An antibody Fv against an XRE family regulator

A glycine in a short loop between two helices lay at the heart of this site on an XRE family transcriptional regulator from Pseudomonadota. All structures and binding effects described here were computed, and only experiments could confirm them.

Target sequence: MTNFGKELRKIRLDLGITLYDMASAIGVSSAMLSSVETGKKPAPAQMVEQLASRYPQVKARYSEFASLADQTKTDVKVRLGSDQKANELAVAFARKFDELSAQDIQDLMAVFKRKP

Starting Fv: VH: QVQLQQSGPELVKPGASVKISCKASGYTSTDIYINWVKQRPGQGLEWIGRIVLNDGHTNYSEKFKGKATLTADKSSSTAYMHLSSLTSVDSAVYFCARRNDVLTPEEDKTYWGQGTSVTVSS VL: DILLTQSPAILSVSPGERVSLSCRASQSVRKFLHWYQQRTNGSPRPLIKYATVLVSGIPSRFSGSGSGTDFTLNINSVESEDIADYFCQQHSGGPLTFGAGTKLELK

A model of the two together, with the target as the first chain:
């Protein structure tokens, strides 16, 4: 279950509604919402906005839910600037991403945590 | 077969407490809502609160905060409602009702227990 | 809290009549409105879920219509076994609320 799905479950518990109810309220099939929450499909681009329009709890945390929905996607875009070494890093990262070990990912995350 | 079996009738004095049970059977998941509902004779239905059987998450009607306490025993698939400081207005039939799993994409299927009569008499 | 107002409070009918029971919500509940039947000393019996969906095993003479704030339960040709209380319930989120009910009785 994705972090997006876990947070939506918490909202459903507070409201006393099911996944079927939430899917119906935002105009998607329950199969689609379930697939997104379990990580079988990426969140559609409009899903967070659809949720925010129905649930104040999502609207109040919009940027957080947008980030959680982005985490369901299989690709991300990195905007490249004029720094040639930073651009080389981004390209190398994209090419080698599928080759990263669990330890490599942990080491990379440690680097990011040191940035203010 | 999905079934909700409630504990038997209670006859109690004013000021006492009771604990009503609702045992769920025939289920494949414990991540389900159990709702509790009050019905006085000749009267409509009032929602008391709900509990998720799996993790004990609760929500209460504002009217019943301080009167009702909901608990669950996941290992026995049993929900409980404790009613405190009973008075004559608490004399009613109390129902538990089950809704589908929080995570299931399937349509809601609602099942009701048989009801538990509580009579408060002096 | 969302108030559900049912009308009429009591409806006297003969077998074979067509009846319509009303439920009005104080604010939109979209389609999250359900209908129950309750016979004397019985547990509530689901009839219609999500305003219009007939519950499995319920006779086809029962139907539901409406969305938003105005809802109707129809019984196309009343049978003697349909004598009961009928109430609506909403679950659009937060506290559940119930209508006060309509008592259906024989003339």
């Amino acid at each position: 279950m994705t972090n997006f799905g876990k947070e939506l479950r918490k909202i459903r518990l507070d409201l006393g509604i099911t996944l079927y109810d939430m899917a119906s309220a935002i105009g998607v099939s329950s199969a689609m919402l379930s697939s997104v929450e379990t990580g079988k499909k990426p969140a559609p681009a409009q899903m967070v906005e659809q949720l925010a329009s129905r649930y104040p709890q999502v609207k109040a945390r919009y940027s957080e839910f947008a980030s959680l929905a982005d985490q369901t996607k299989t690709d991300v875009k990195v905007r490249l600037g004029s720094d040639q070494k930073a651009n080389e890093l981004a390209v190398a990262f994209a090419r080698k991403f599928d080759e990263l070990s669990a330890q490599d990912i942990q080491d990379l995350m440690a680097v990011f945590k040191r940035k203010p | 077969q999905v079934q909700l079996q409630q504990s038997g009738p209670e006859l109690v004095k004013p000021g006492a407490s009771v604990k009503i049970s609702c045992k769920a059977s025939g289920y494949t998941s414990t991540d389900i809502y159990i709702n509790w509902v009050k019905q006085r004779p000749g009267q409509g239905l009032e929602w008391i609160g709900r509990i998720v059987l799996n993790d004990g998450h609760t929500n209460y009607s504002e009217k019943f905060k301080g009167k009702a306490t909901l608990t669950a025993d996941k290992s026995s698939s049993t929900a409980y409602m404790h009613l405190s400081s009973l008075t004559s207005v608490d004399s009613a039939v109390y129902f538990c009702a089950r809704r589908n799993d929080v995570l299931t994409p399937e349509e809601d299927k609602t099942y009701w227990g048989q009801g538990t009569s509580v009579t408060v008499s002096s | 809290d969302i108030l559900l107002t049912q009308s009429p409070a009591i409806l006297s009918v003969s077998p074979g009549e067509r009846v319509s029971l009303s439920c009005r919500a104080s604010q939109s509940v979209r389609k999250f409105l359900h209908w129950y039947q309750q016979r004397t000393n019985g547990s509530p019996r689901p009839l219609i879920k999500y305003a219009t969906v007939l519950v499995s095993g319920i006779p086809s003479r029962f139907s539901g219509s409406g969305s938003g704030t105005d809802f109707t339960l129809n019984i196309n040709s009343v049978e003697s076994e349909d004598i009961a209380d009928y109430f609506c319930q909403q679950h659009s989120g937060g506290p559940l609320t119930f209508g006060a009910g309509t008592k259906l009785e024989l003339k």

Numbering runs sequentially along each chain. Binder residues are marked VH or VL, and unmarked residues are the target's. In the starting model, the Fv hydrogen-bonded to the backbone around that glycine, G16, and formed salt bridges with R9 and D21 on the flanking helices.

Round 1 combined VH E107→T in CDR-H3 with VL Y50→P in CDR-L2, and ranked worse than the starting parent sequence. Both original residues had rested against Y20, and VL Y50 also hydrogen-bonded to D21, which proline cannot do. The variant could not be placed reliably on the target.

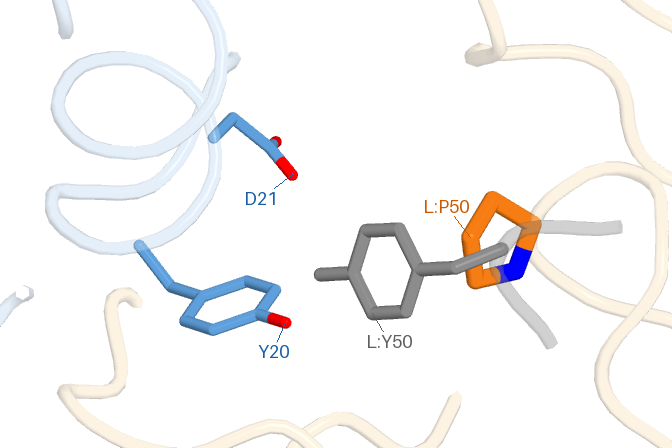
VL Y50→P near Y20 and D21, with the old side chain gray, the new one orange and target residues blue. The close-ups each come from a single predicted structure, whose polar contacts are dashed; the text follows the consensus of the predictions, so the two can differ.

In round 2, VH L103→I (CDR-H3) with VL H91→N and G93→I (CDR-L3) was predicted to bind more weakly. VH L103 had lain against M1 and R9, VL H91 had bonded to D21, and VL G93 had grazed L15 and I17. Branched isoleucines may have fitted poorly, but the pose was too uncertain to tell.

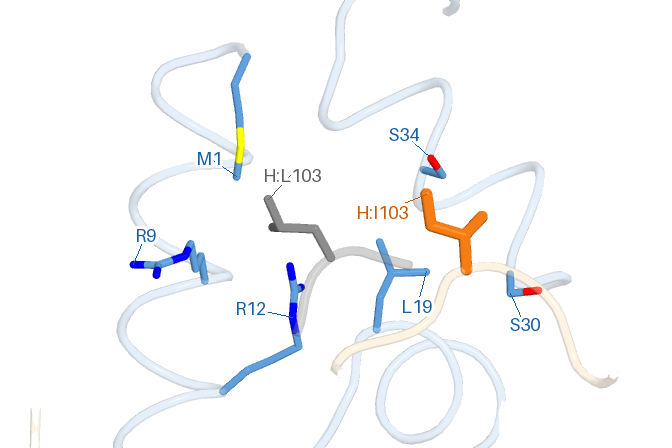
VH L103→I laid onto the earlier pose, near M1, R9 and R12.

Round 3 brought VH D31→W (CDR-H1), VH R99→L (CDR-H3) and VL R30→L (CDR-L1), together predicted to be tolerated. Salt bridges from the VH positions to R9 and D21 disappeared, while the tryptophan spread over M1, K6, R9 and K10. In a shifted pose, VL L30 met Y20 and VH Y33 lost part of its hold. Gains and losses apparently cancelled, and the parent sequence stayed.

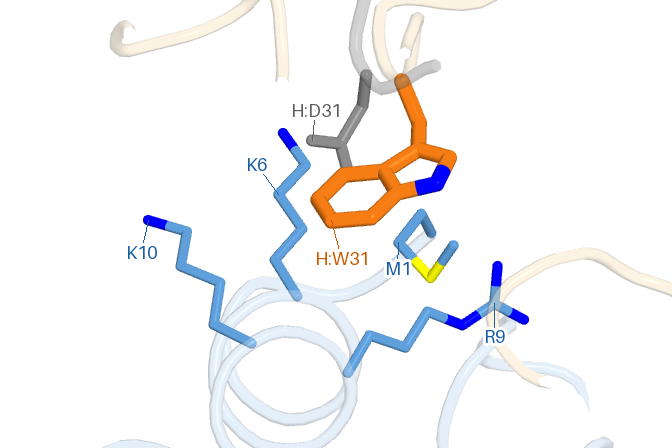
VH D31→W beside M1, K6, R9 and K10, with the old binder laid onto the new pose.

Round 4 changed CDR-H2 with VH V52→E, D55→M and H57→N, and was expected to reduce affinity. This removed the VH D55 salt bridge to R9, put a charge near hydrophobic L13, and shrank the residue that had covered L13 and bonded to D14. No dependable pose emerged.

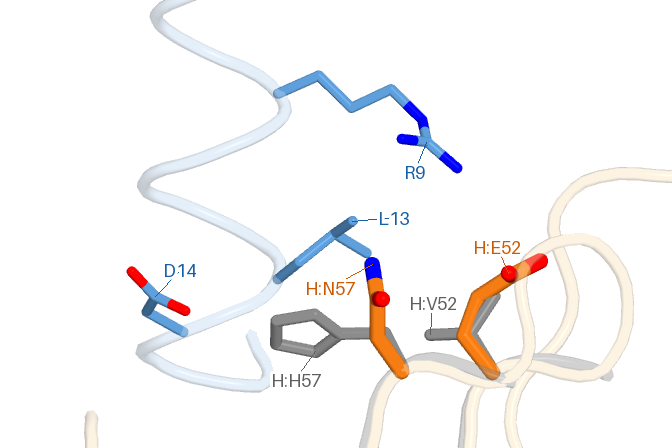
VH H57→N and V52→E laid onto the earlier pose, near R9, L13 and D14.

VL G94→W, alone in round 5, was predicted to be damaging. This CDR-L3 glycine had made a backbone-to-backbone hydrogen bond with L15. So close an approach may leave no room for tryptophan, though the new binding mode was unresolved.

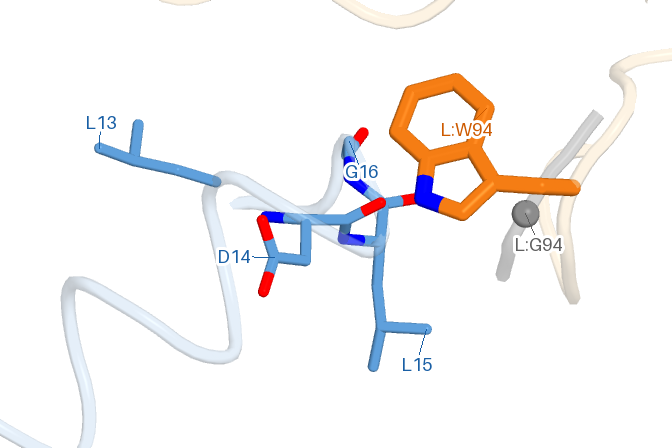
VL G94→W laid onto the earlier pose, beside L13 through G16.

Round 6, with VH R50→Q (CDR-H2), VH E107→I and VL F32→M (CDR-L1), ranked worse. VH R50 had covered G16 and bonded to the D14 and L15 backbone, while the other two had touched Y20 and D21, respectively. Without a trustworthy pose, the loss could not be assigned.

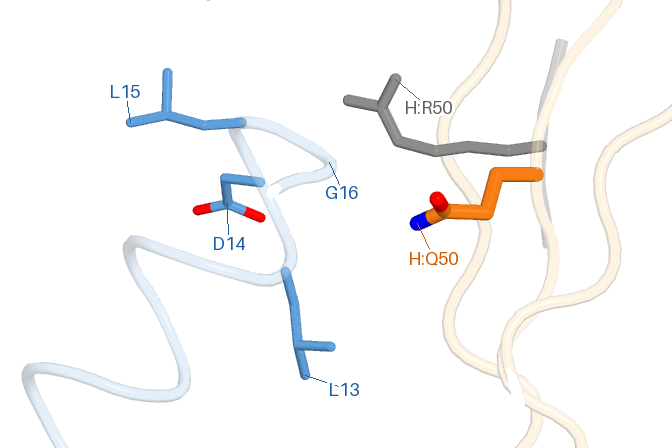
VH R50→Q near L13, D14, L15 and G16.

Round 7 tested VH H57→Y, which was expected to give a weaker binder. Histidine had leaned on L13 and bonded to D14. Tyrosine can in principle do both, and the uncertain model offered no explanation.

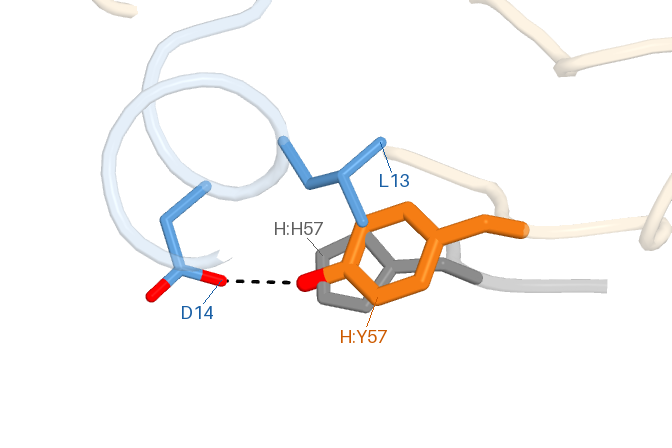
VH H57→Y near L13 and D14.

In round 8, VH Y33→F (CDR-H1), V52→A and P105→I (CDR-H3) were predicted to be damaging. Phenylalanine lacks the hydroxyl that had presumably bonded to the R12 and I17 backbone. The other mutations altered a light touch on R9 and L13 and a contact with S30. Placement was unreliable, so any could have contributed.

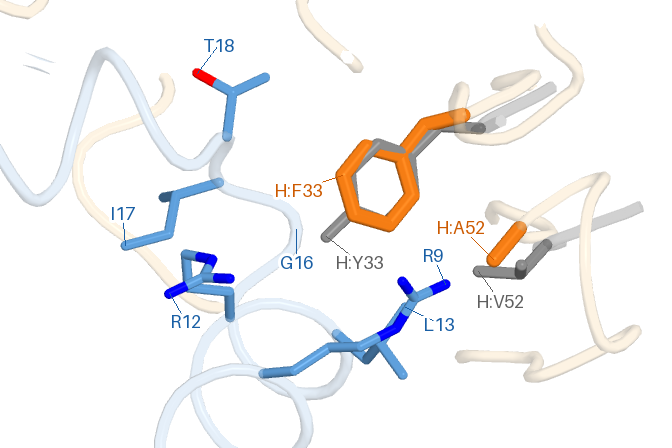
VH Y33→F and V52→A near R9, R12, L13, G16 and I17.

Round 9 tried VL R30→L by itself, and it was expected to enhance affinity. Arginine had sat near the like charge of R54, whereas leucine nestled against A25 and R54. Trading repulsion for nonpolar contact probably explained the gain. This became the parent sequence.

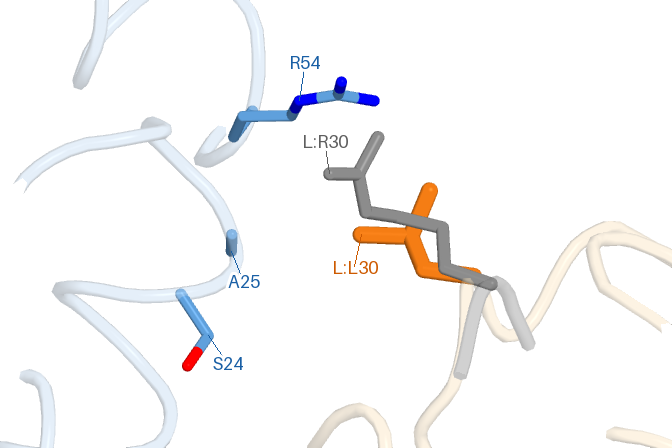
VL R30→L beside S24, A25 and R54.

Round 10 joined VH I32→Y (CDR-H1) and E107→G with the reversal VL L30→R, and ranked far worse. It returned a positive charge to the position facing R54 and removed a side chain from Y20, while VH I32 had made no lasting contact. The pose was uncertain, and the parent sequence was kept.

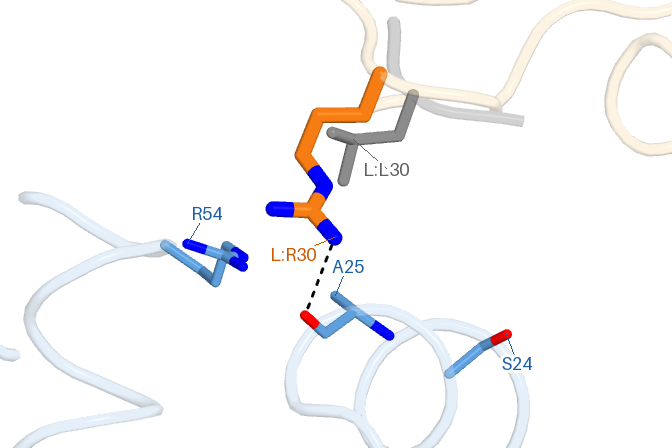
VL L30→R near S24, A25 and R54.

Round 11 paired VH H57→Y with T104→S (CDR-H3), and the variant was predicted to bind far more tightly. Tyrosine kept histidine's contacts with L13 and D14. Threonine had only skimmed L19 and Y20, but serine formed backbone hydrogen bonds with both. VH E107 gained a bond to Y20, while VL H91 let go of D21. Given round 7, serine was the likelier contributor, perhaps letting the loop settle closer, but it was never tested alone. Both mutations were carried forward.

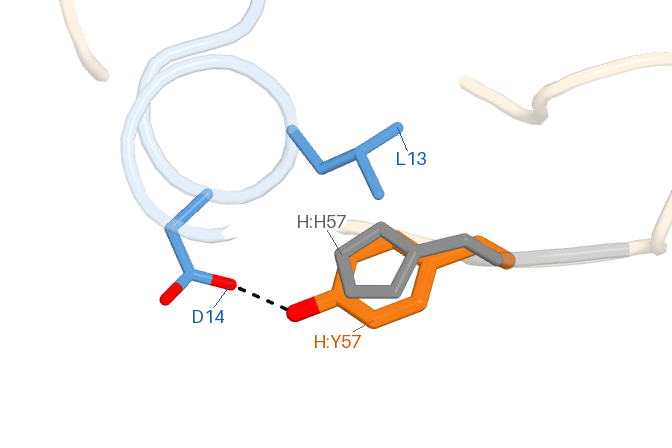
VH H57→Y beside L13 and D14.

VH R99→Y and N100→T, both in CDR-H3, made round 12 a much weaker predicted binder. Tyrosine lay against T18 in place of the salt bridge to D21, and VH position 100 still only brushed T18. CDR-H3 gained backbone bonds, but VH Y33 and R50 lost theirs to R12 and L15. The bulky ring may have disturbed these neighbors.

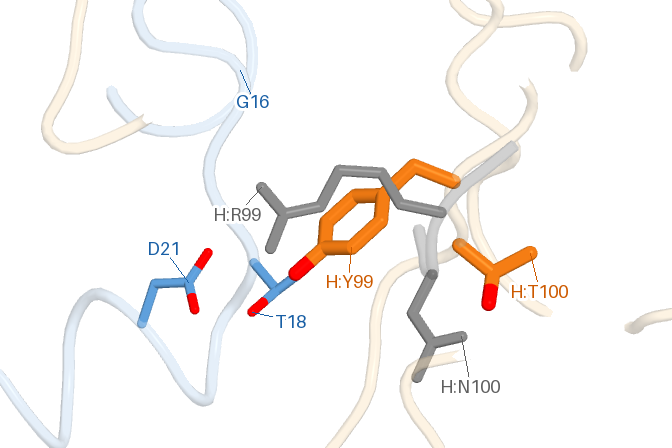
VH R99→Y and N100→T near G16, T18 and D21.

Round 13 combined the reversal VH Y57→H with VH L103→M and VL S92→T (CDR-L3), and ranked better. Each position kept its partners: L13 and D14, M1 and R9, and a glancing contact with I17, respectively. Elsewhere, VH R99 bonded to the G16 backbone and VL H91 regained D21. The direct contacts did not explain the improvement, but all three mutations entered the parent sequence.

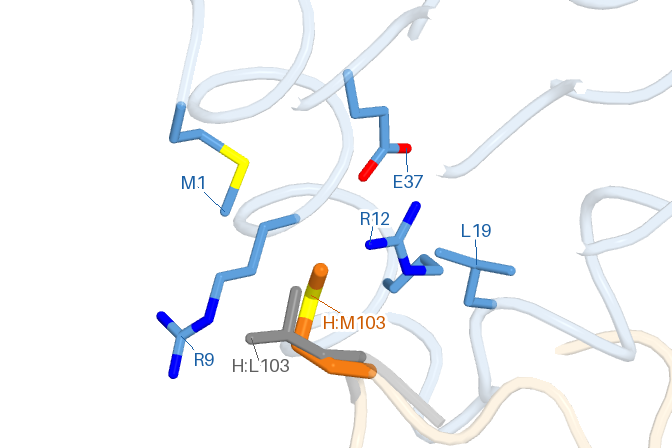
VH L103→M near M1, R9 and R12.

Round 14 introduced VH S29→L (CDR-H1), VH P105→E and VL H91→F, together predicted to be advantageous. Glutamate preserved proline's backbone bond to S30, added contact with S30 and S34, and hydrogen-bonded to S34. Phenylalanine gave up the bond to D21, VL K31 lost one to Y20, and VH position 29 remained without a steady partner. Glutamate's reach was a plausible, though not isolated, source of the gain. All three were kept.

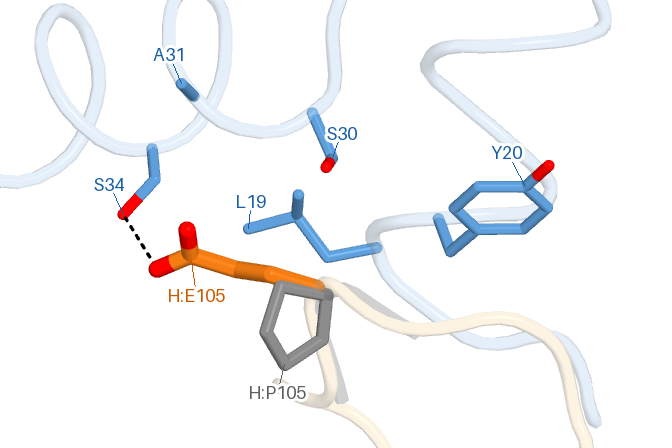
VH P105→E near S30, A31 and S34.

In round 15, VH R50→Q, VH R99→S and VL G94→V left predicted affinity about unchanged. The arginines' bonds to the D14–G16 backbone and the salt bridge to D21 vanished. Valine retained the backbone bond to L15 and added nonpolar contact there, while VH N59 bonded to the L13 backbone and VL F91 settled against D21. These gains may have offset the losses. The parent sequence stood.

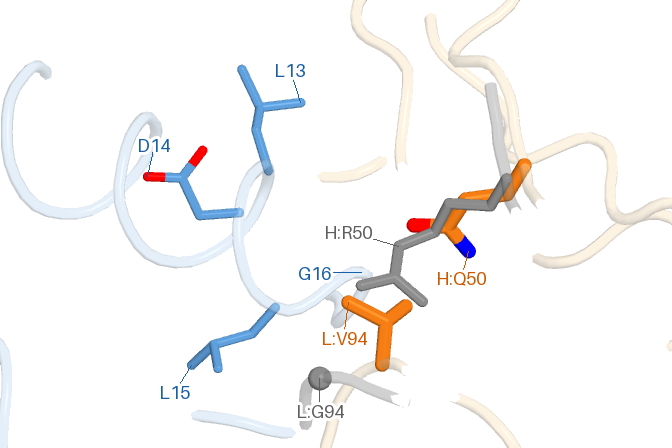
VH R50→Q and VL G94→V beside L13 through G16.

Round 16 made VH D101→T in CDR-H3, which was expected to reduce affinity. Aspartate had grazed T18, and threonine grazed I17 and T18. Although VH S104 gained contacts, VH D31 and D55 lost their salt bridges to R9, and VH R99 its bond to G16. The effect seemed indirect, perhaps through loop shape, and the mutation was dropped.

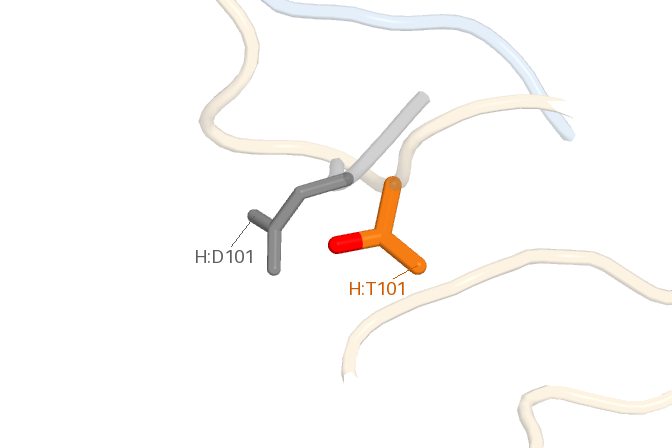
VH D101→T, with no target residue close enough to be drawn.

The best design was the one from round 14, which ranked far better than the start and had a confidently modelled interface. It carried VH S29→L, L103→M, T104→S and P105→E, plus VL R30→L, H91→F and S92→T.

Final Fv: VH: QVQLQQSGPELVKPGASVKISCKASGYTLTDIYINWVKQRPGQGLEWIGRIVLNDGHTNYSEKFKGKATLTADKSSSTAYMHLSSLTSVDSAVYFCARRNDVMSEEEDKTYWGQGTSVTVSS VL: DILLTQSPAILSVSPGERVSLSCRASQSVLKFLHWYQQRTNGSPRPLIKYATVLVSGIPSRFSGSGSGTDFTLNINSVESEDIADYFCQQFTGGPLTFGAGTKLELK

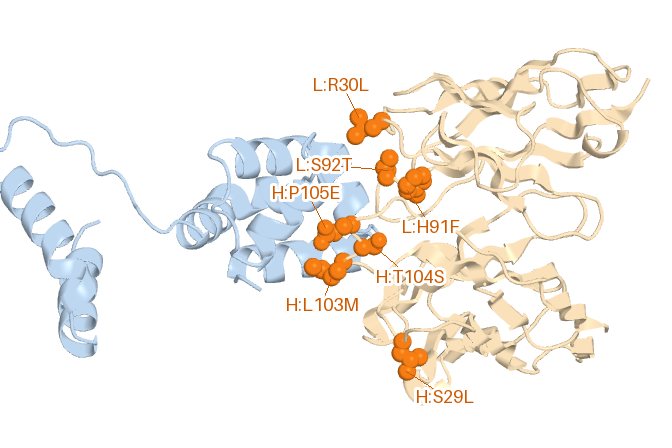
The final complex, with the target pale blue, the binder pale orange and side chains that differ from the start as orange spheres.

Overall, the predictions favored hydrogen bonds to the exposed backbone from R12 to Y20, supplied by VH Y33, R50, N59, V102 and S104 and VL G94. Around that core, the best model placed acidic VH D31 and D55 against R9, VH H57 over L13 and D14, methionine at VH 103 against M1, and glutamates at VH 105 and 107 toward S34 and Y20. D21 was met by VH R99 and aromatic VL F32 and Y50. The clearest isolated preference was for leucine over arginine at VL 30, facing R54.

The predictions argued against tryptophan at VL 94, where valine was accommodated, and against threonine for aspartate at VH 101, despite its minimal contact. Every variant replacing VH Y33, VH E107 or VL Y50 ranked worse, though always alongside other mutations. VH R50 and R99 could be exchanged for smaller residues in some combinations, but without predicted benefit.